Interviewer: The binder covers a mostly helical, arginine-rich surface of a bacterial carboxymuconolactone decarboxylase-like domain-containing protein.

The target is: MRPAFTKDPLFKKGLRIRKALLGAQYIESRLDQADEYTWPFEELATKTAWGMIWGRPGLPRKVRSFLNLAAMTAMNMRHELKIHIRAALRNGLTRKEIAEALLHCTIYCGYPKGVDALRIMKEVYDELDAPKRSRASGTGKSRRR

The starting 63-residue minibinder is: MEKVEKVLEEKAEEQKQKGNSEAALIKLSSLLQSIIQGADLSDEEKDKAQELADEKVLEVMNR

Predicted starting complex, target first:
């Protein structure tokens, strides 16, 4: 049984946004795997990042995605960058816009971080363009290539 | 607002009939975002439209 706070309106709002942008199966898997040690993080992230920040009208989701791409590149957060490239596409960034954003980040974050970010971007694009076949993972982060 | 909501529902239903691959869901989500941001809506109306869009995307994900 999931913690009582999963019924809070803010948690429900954040969960809806999180699932819509990151994938419902992926997020439900994270929550199914959560335990007494990790539920505090899931509550924090779902309520604050997704419910309180991503749910604010002051910036379009597209603009918020640009900010995340820059932050993940600067912090060398490779796993999170891959996830947020997919979210950026869902938020209306084009493949070309994402490439331009990461190129821009190269100047301000350094060439090695920019090259790595562009490499990760191409991995995401290749995964999306690959012919459909029996994949073991529903998260979208693991591919046979 | 009513017009925008009908378009969001229509586009999601069309995609539901075509399938729910990751690439397809990305295209749907991107289209719904473009519709909402391009519409002459107040911030409150955009928030409500976005809530509907999220719900419809989730419905397509779970079909």
């Amino acid at each position: 049984m999931r913690p009582a706070f999963t019924k809070d309106p803010l948690f429900k709002k954040g969960l809806r946004i999180r699932k819509a942008l990151l994938g419902a199966q992926y997020i439900e898997s994270r929550l199914d795997q959560a335990d007494e040690y990790t539920w505090p993080f899931e509550e924090l992230a779902t309520k604050t990042a997704w419910g309180m920040i991503w749910g604010r009208p002051g910036l379009p989701r597209k603009v918020r995605s640009f900010l995340n791409l820059a932050a993940m590149t600067a912090m060398n957060m490779r796993h999170e960058l891959k996830i947020h490239i997919r979210a950026a596409l869902r938020n209306g960034l084009t493949r070309k816009e994402i490439a331009e954003a990461l190129l821009h980040c190269t100047i301000y974050c350094g060439y090695p971080k920019g090259v790595d970010a562009l490499r990760i971007m191409k991995e995401v694009y290749d995964e999306l363009d690959a012919p459909k076949r029996s994949r073991a993972s529903g998260t979208g982060k693991s591919r046979r290539r | 607002m009513e017009k925008v909501e009908k378009v969001l529902e229509e586009k999601a239903e069309e995609q539901k009939q075509k399938g729910n691959s990751e690439a397809a869901l990305i295209k749907l989500s991107s289209l719904l975002q473009s519709i909402i941001q391009g519409a002459d809506l107040s911030d409150e109306e955009k928030d409500k439209a976005q809530e509907l869009a999220d719900e419809k995307v989730l419905e397509v994900m779970n079909r």

How do they meet?

Designer: The binder's second helix lies against target Arg86, Leu89, Arg90 and Leu128, and its third runs past target Arg16, Ala20, Pro57 and Arg61. Every structure and binding change here is computed, not measured.

Interviewer: What is the net effect of Ile26Glu + Asp54Glu?

Designer: A predicted loss against the starting baseline, with no reliable placement. Binder Ile26 had touched target Leu89, Arg90 and Leu128, while binder Asp54 had a salt bridge to target Arg61. Charge beside leucines or a lengthened acid could each be responsible.

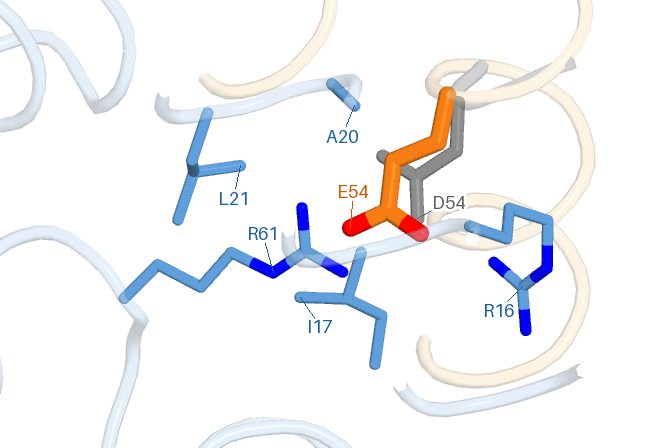
Asp54Glu overlaid on the baseline pose near target Arg16 and Arg61, with the old side chain gray, the new orange and the target blue. In every panel, a dashed line is a polar contact in that particular model; a bond that most other predictions lack is treated as absent in the text.

Interviewer: Does Ile26Glu + Gln50Met change the binder's hold?

Designer: Yes, it is predicted to loosen, and the pose is uncertain. Binder Gln50 loses its polar amide beside target Arg61, though the repeated glutamate makes position 26 the likelier problem.

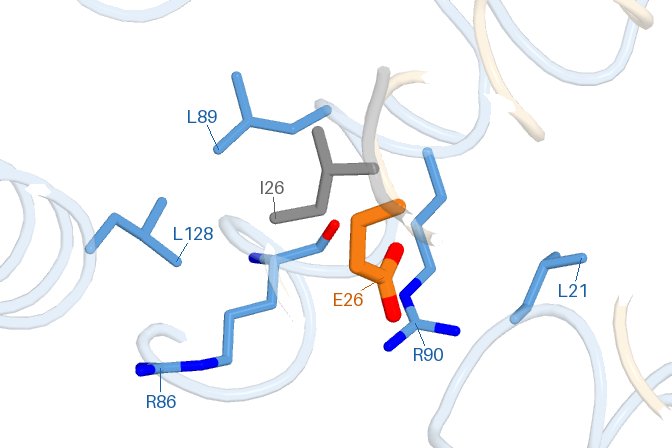
Ile26Glu overlaid on the baseline pose near target Leu89, Arg90 and Leu128.

Interviewer: Which way does binding move with Glu22Gln + Glu55Thr?

Designer: Downward in the prediction, without a dependable pose. Binder Glu55 only grazed target Arg16, but binder Glu22 formed a salt bridge with target Arg86, which neutral glutamine cannot do.

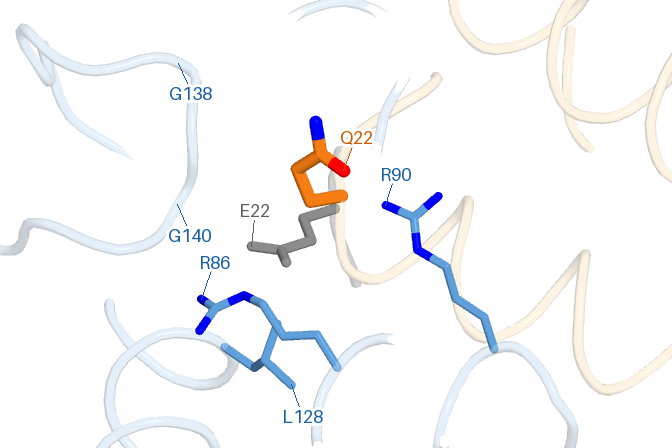
Glu22Gln overlaid on the baseline pose near target Arg86 and Arg90.

Interviewer: Which binds more tightly, Ala24Asp + Leu58Ile or the baseline?

Designer: The variant, by a large predicted margin, so it becomes the baseline. Binder Ile58 retains leucine's contacts with target Arg16 and Lys19 and adds Ala20, while binder Met61 gains target Gly23. Isoleucine's branching may fit better. Binder position 24 has no consistent contact before or after, but its contribution cannot be excluded.

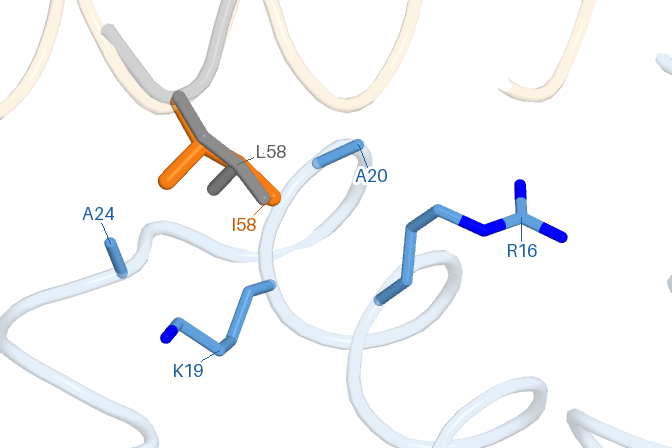
Leu58Ile beside target Arg16, Lys19 and Ala20.

Interviewer: Is Glu22Met + Gln50Ser tolerated?

Designer: No, predicted affinity falls sharply, and no convincing pose emerges. Methionine cannot form a salt bridge with target Arg86, and serine may be too short to reach target Arg61.

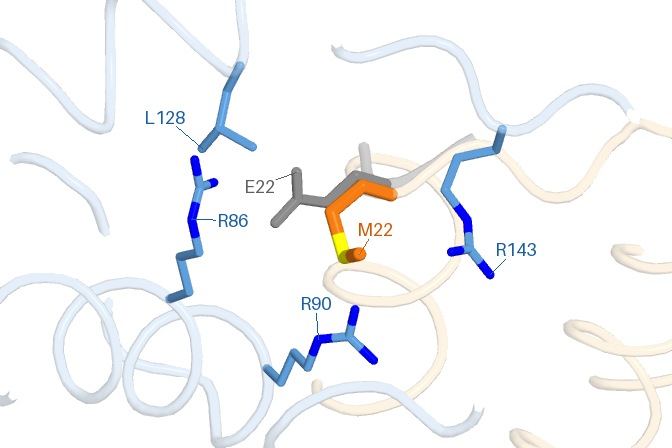
Glu22Met overlaid on the baseline pose near target Arg86 and Leu128.

Interviewer: What does Ile26Gln + Ser30Ala do overall?

Designer: It brings a large predicted loss and an unsettled placement. Binder Ser30 hydrogen-bonded to target Arg90 backbone to backbone, which alanine could also do. Suspicion therefore falls on polar glutamine beside target Leu89 and Leu128.

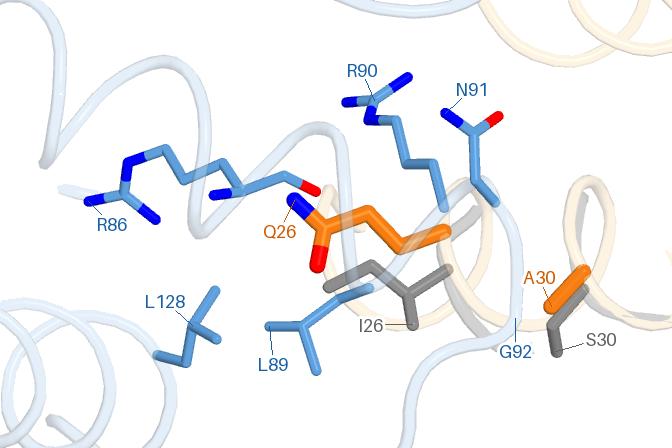
Ile26Gln + Ser30Ala overlaid on the baseline pose near target Leu89, Arg90 and Leu128.

Interviewer: Does the binder hold differently with Glu22Gln + Glu51His?

Designer: Yes, far more weakly in the prediction, with no trustworthy pose. It gives up acids facing target Arg86 and Arg16, plausibly reducing attraction at both patches.

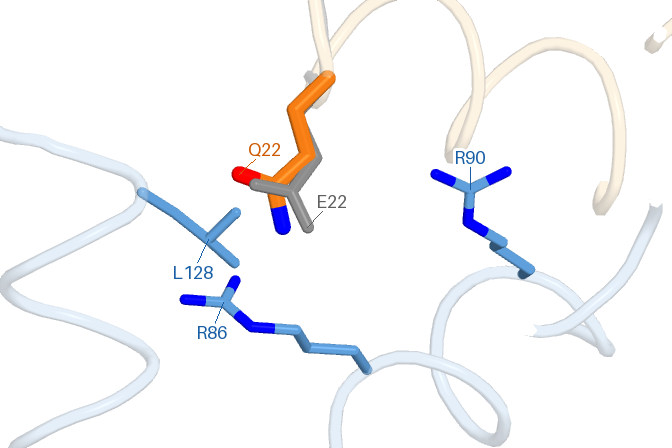
Glu22Gln overlaid on the baseline pose near target Arg86, Arg90 and Leu128.

Interviewer: Where does Glu22Ala + Glu51Gln take binding?

Designer: Predicted binding drops steeply, and the placement is unresolved. The same charges disappear, and alanine also removes most of the side chain that met target Arg86 and Leu128.

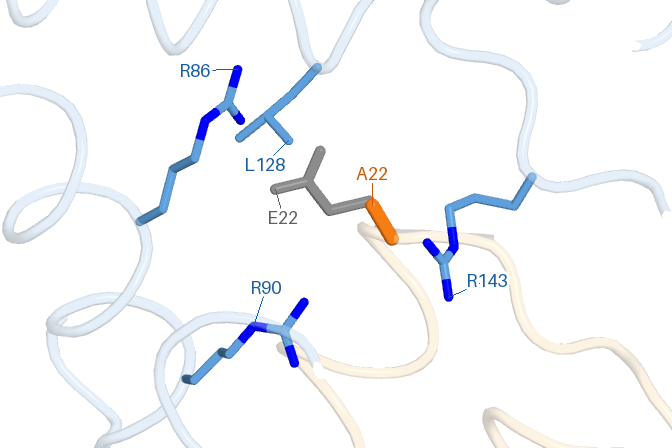
Glu22Ala overlaid on the baseline pose near target Arg86 and Leu128.

Interviewer: Between Gln15His + Gln50Asp and the baseline, which is tighter?

Designer: The variant is predicted tighter and becomes the baseline. Binder Asp50 turns a simple contact with target Arg61 into a salt bridge, a plausible source of the gain. Binder Ser29 and Gln37 also gain hydrogen bonds to the backbones of target Arg90 and Asn91, respectively. Binder position 15 stays without a lasting contact, and its share is unknown.

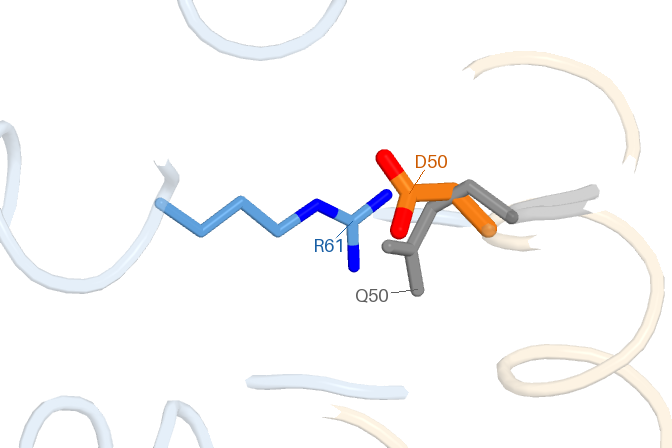
Gln50Asp beside target Arg61.

Interviewer: Does affinity survive Ala23Ser + Asp43Tyr?

Designer: Yes, it is predicted to stay about level, so the baseline stands. Binder Ser23 hydrogen-bonds to the backbone of target Leu128, which alanine only brushed, and binder Tyr43 meets target Pro57 as aspartate did. An added bond need not bring a net gain.

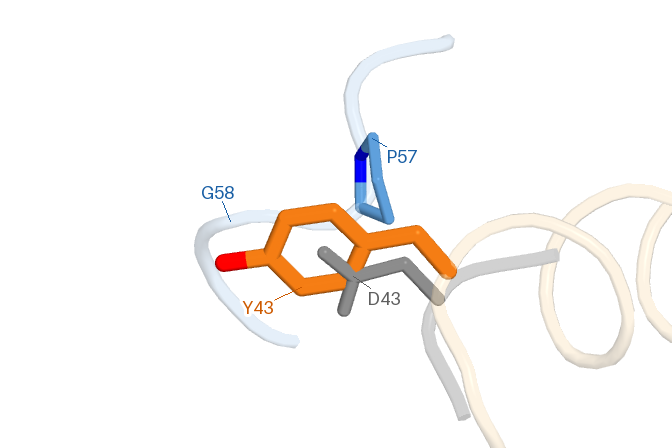
Asp43Tyr beside target Pro57 and Gly58.

Interviewer: What is the net result of Glu22Ser + Ala23Val?

Designer: A large predicted loss, with the pose in doubt. Serine cannot replace the salt bridge to target Arg86, and branched valine suits a helix less well than alanine.

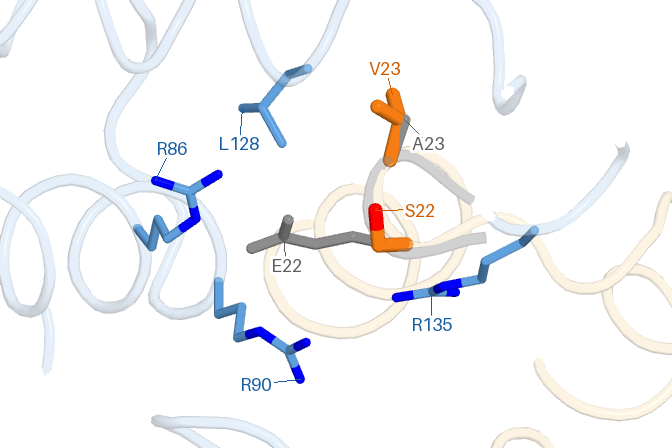
Glu22Ser + Ala23Val overlaid on the baseline pose near target Arg86 and Leu128.

Interviewer: Does Ala23Arg + Asp54Tyr alter the grip?

Designer: Yes, the predicted grip is much weaker, with no credible placement. Binder Asp54 had salt bridges to both target Arg16 and Arg61, which tyrosine cannot make. The added arginine may also be repelled by this positive surface.

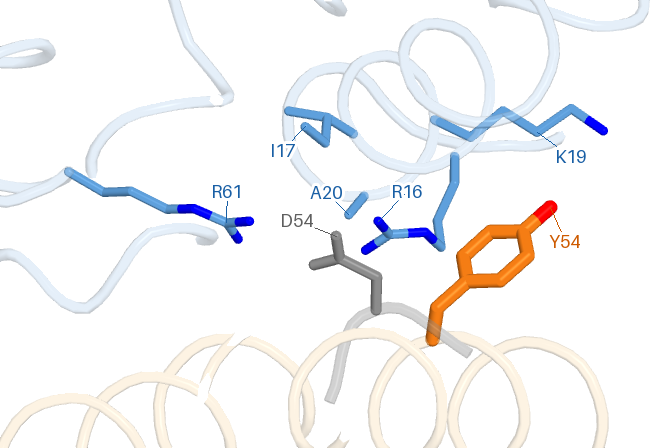
Asp54Tyr near target Arg16, Ala20 and Arg61.

Interviewer: Which direction does Ala23Phe + Gln37Tyr push binding?

Designer: Far downward, as modelled. Binder Tyr37 still touches target Pro60 but loses glutamine's hydrogen bonds to the backbones of target Lys62 and Asn91, suggesting the amide matters. Binder Phe23 skims target Arg95 instead of Leu128 and may share the blame.

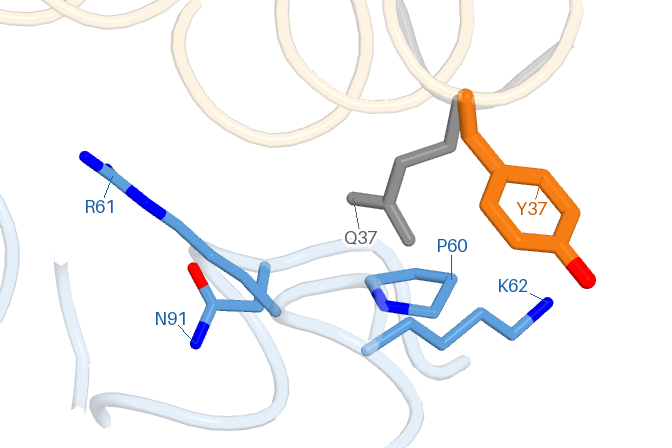
Gln37Tyr near target Pro60, Lys62 and Asn91.

Interviewer: Does Ser29Tyr + Asp43Val or the baseline bind more tightly?

Designer: The baseline, by a wide computed margin. Binder Tyr29 reaches target Ala20 and Leu21 and hydrogen-bonds to target Arg61, while binder Val43 keeps target Pro57. However, the bonds from binder positions 29 and 37 to the backbones of target Arg90 and Asn91 vanish. Those may matter more than the added bulk.

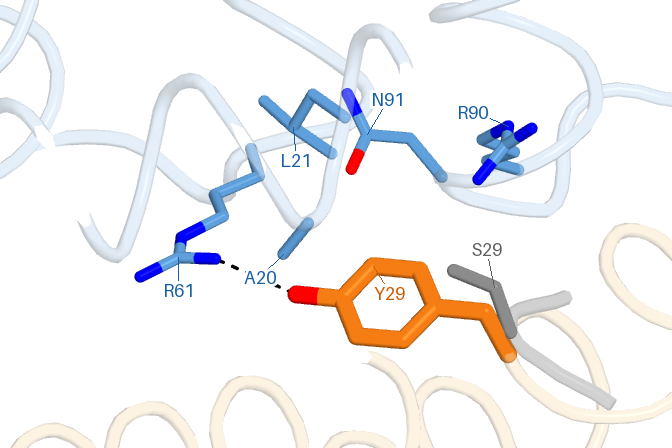
Ser29Tyr among target Ala20, Leu21, Arg61 and Arg90.

Interviewer: Can the binder accept Asp43Phe + Asp47Tyr without losing affinity?

Designer: No, predicted affinity is much lower. Binder Phe43 keeps target Pro57, binder Tyr47 turns faint contacts with target Lys13 and Gly55 into firm ones, and binder Glu51 gains a salt bridge to target Arg16. These contacts do not explain the drop, though losing two negative charges might.

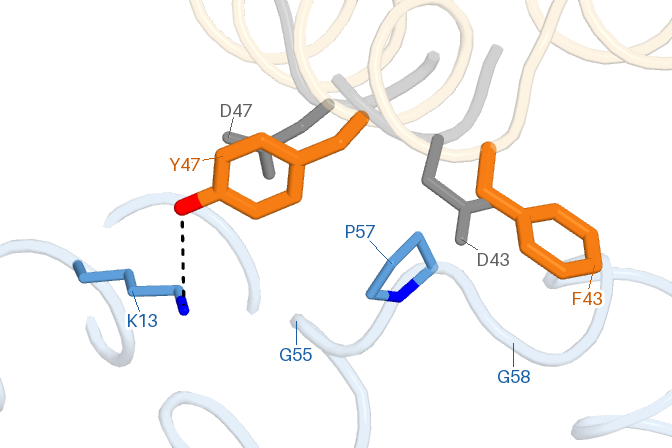
Asp43Phe + Asp47Tyr near target Lys13, Gly55 and Pro57.

Interviewer: How does Ile26Trp + Ser30Asn affect binding overall?

Designer: The prediction is a heavy loss with no clear pose. Tryptophan is hydrophobic but may be too large beside target Leu89 and Leu128, and asparagine could disturb the close backbone approach to target Arg90.

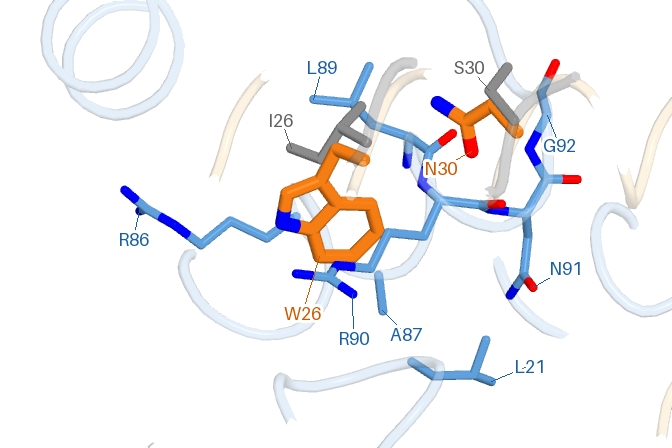
Ile26Trp + Ser30Asn overlaid on the baseline pose near target Leu89, Arg90 and Asn91.

Interviewer: Does Leu25Gln + Asp47Glu hold on any differently?

Designer: Yes, it is predicted to hold better and becomes the baseline. Binder Glu47 keeps its charge and reaches target Pro57, where aspartate only skirted target Lys13 and Gly55. Binder position 25 loses its faint contact with target Arg90, which binder Ile26 now touches, and binder Met61 gains a backbone hydrogen bond to target Gln25. Neither edit can be credited alone.

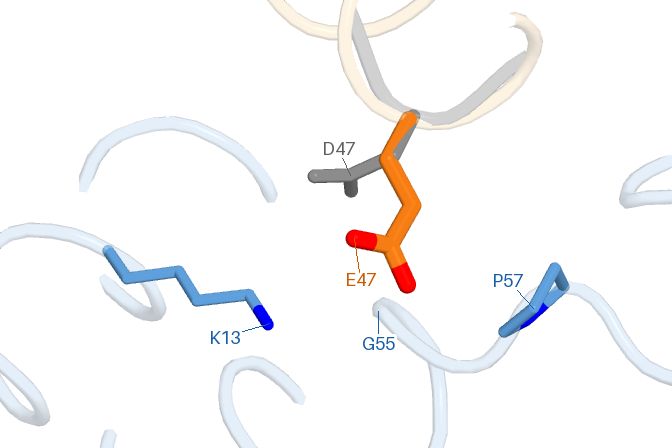
Asp47Glu near target Lys13, Gly55 and Pro57.

Interviewer: Which design is best overall?

Designer: That one, carrying Gln15His + Ala24Asp + Leu25Gln + Asp47Glu + Gln50Asp + Leu58Ile. It has a confidently modelled interface and is predicted to bind far better than the start.

Its sequence is: MEKVEKVLEEKAEEHKQKGNSEADQIKLSSLLQSIIQGADLSDEEKEKADELADEKVIEVMNR

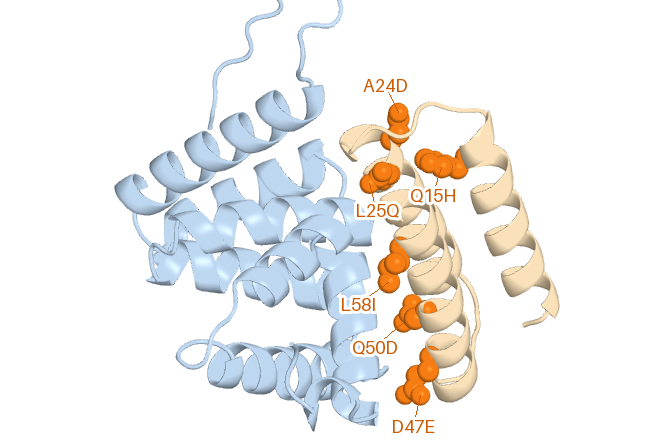
The final complex, with the target pale blue, the binder pale orange and side chains differing from the start as orange spheres.

Interviewer: What does this target want from a binder?

Designer: The predictions favor acids facing its arginines: binder Glu22 against target Arg86 and Arg90, binder Asp50 and Asp54 against target Arg61, and binder Glu51 and Asp54 near target Arg16. They favor medium hydrophobic side chains, with binder Ile26 against target Leu89 and Leu128, and binder Ile58 and Met61 around target Ala20. Small serines at binder positions 29 and 30, with Gln37, secure the target's backbone, while binder Glu47 meets target Pro57.

Because edits come in pairs, single positions remain inferences. Still, the predictions argue against neutralizing those acids, making binder position 26 polar or oversized, and trading backbone hydrogen bonds for aromatic bulk.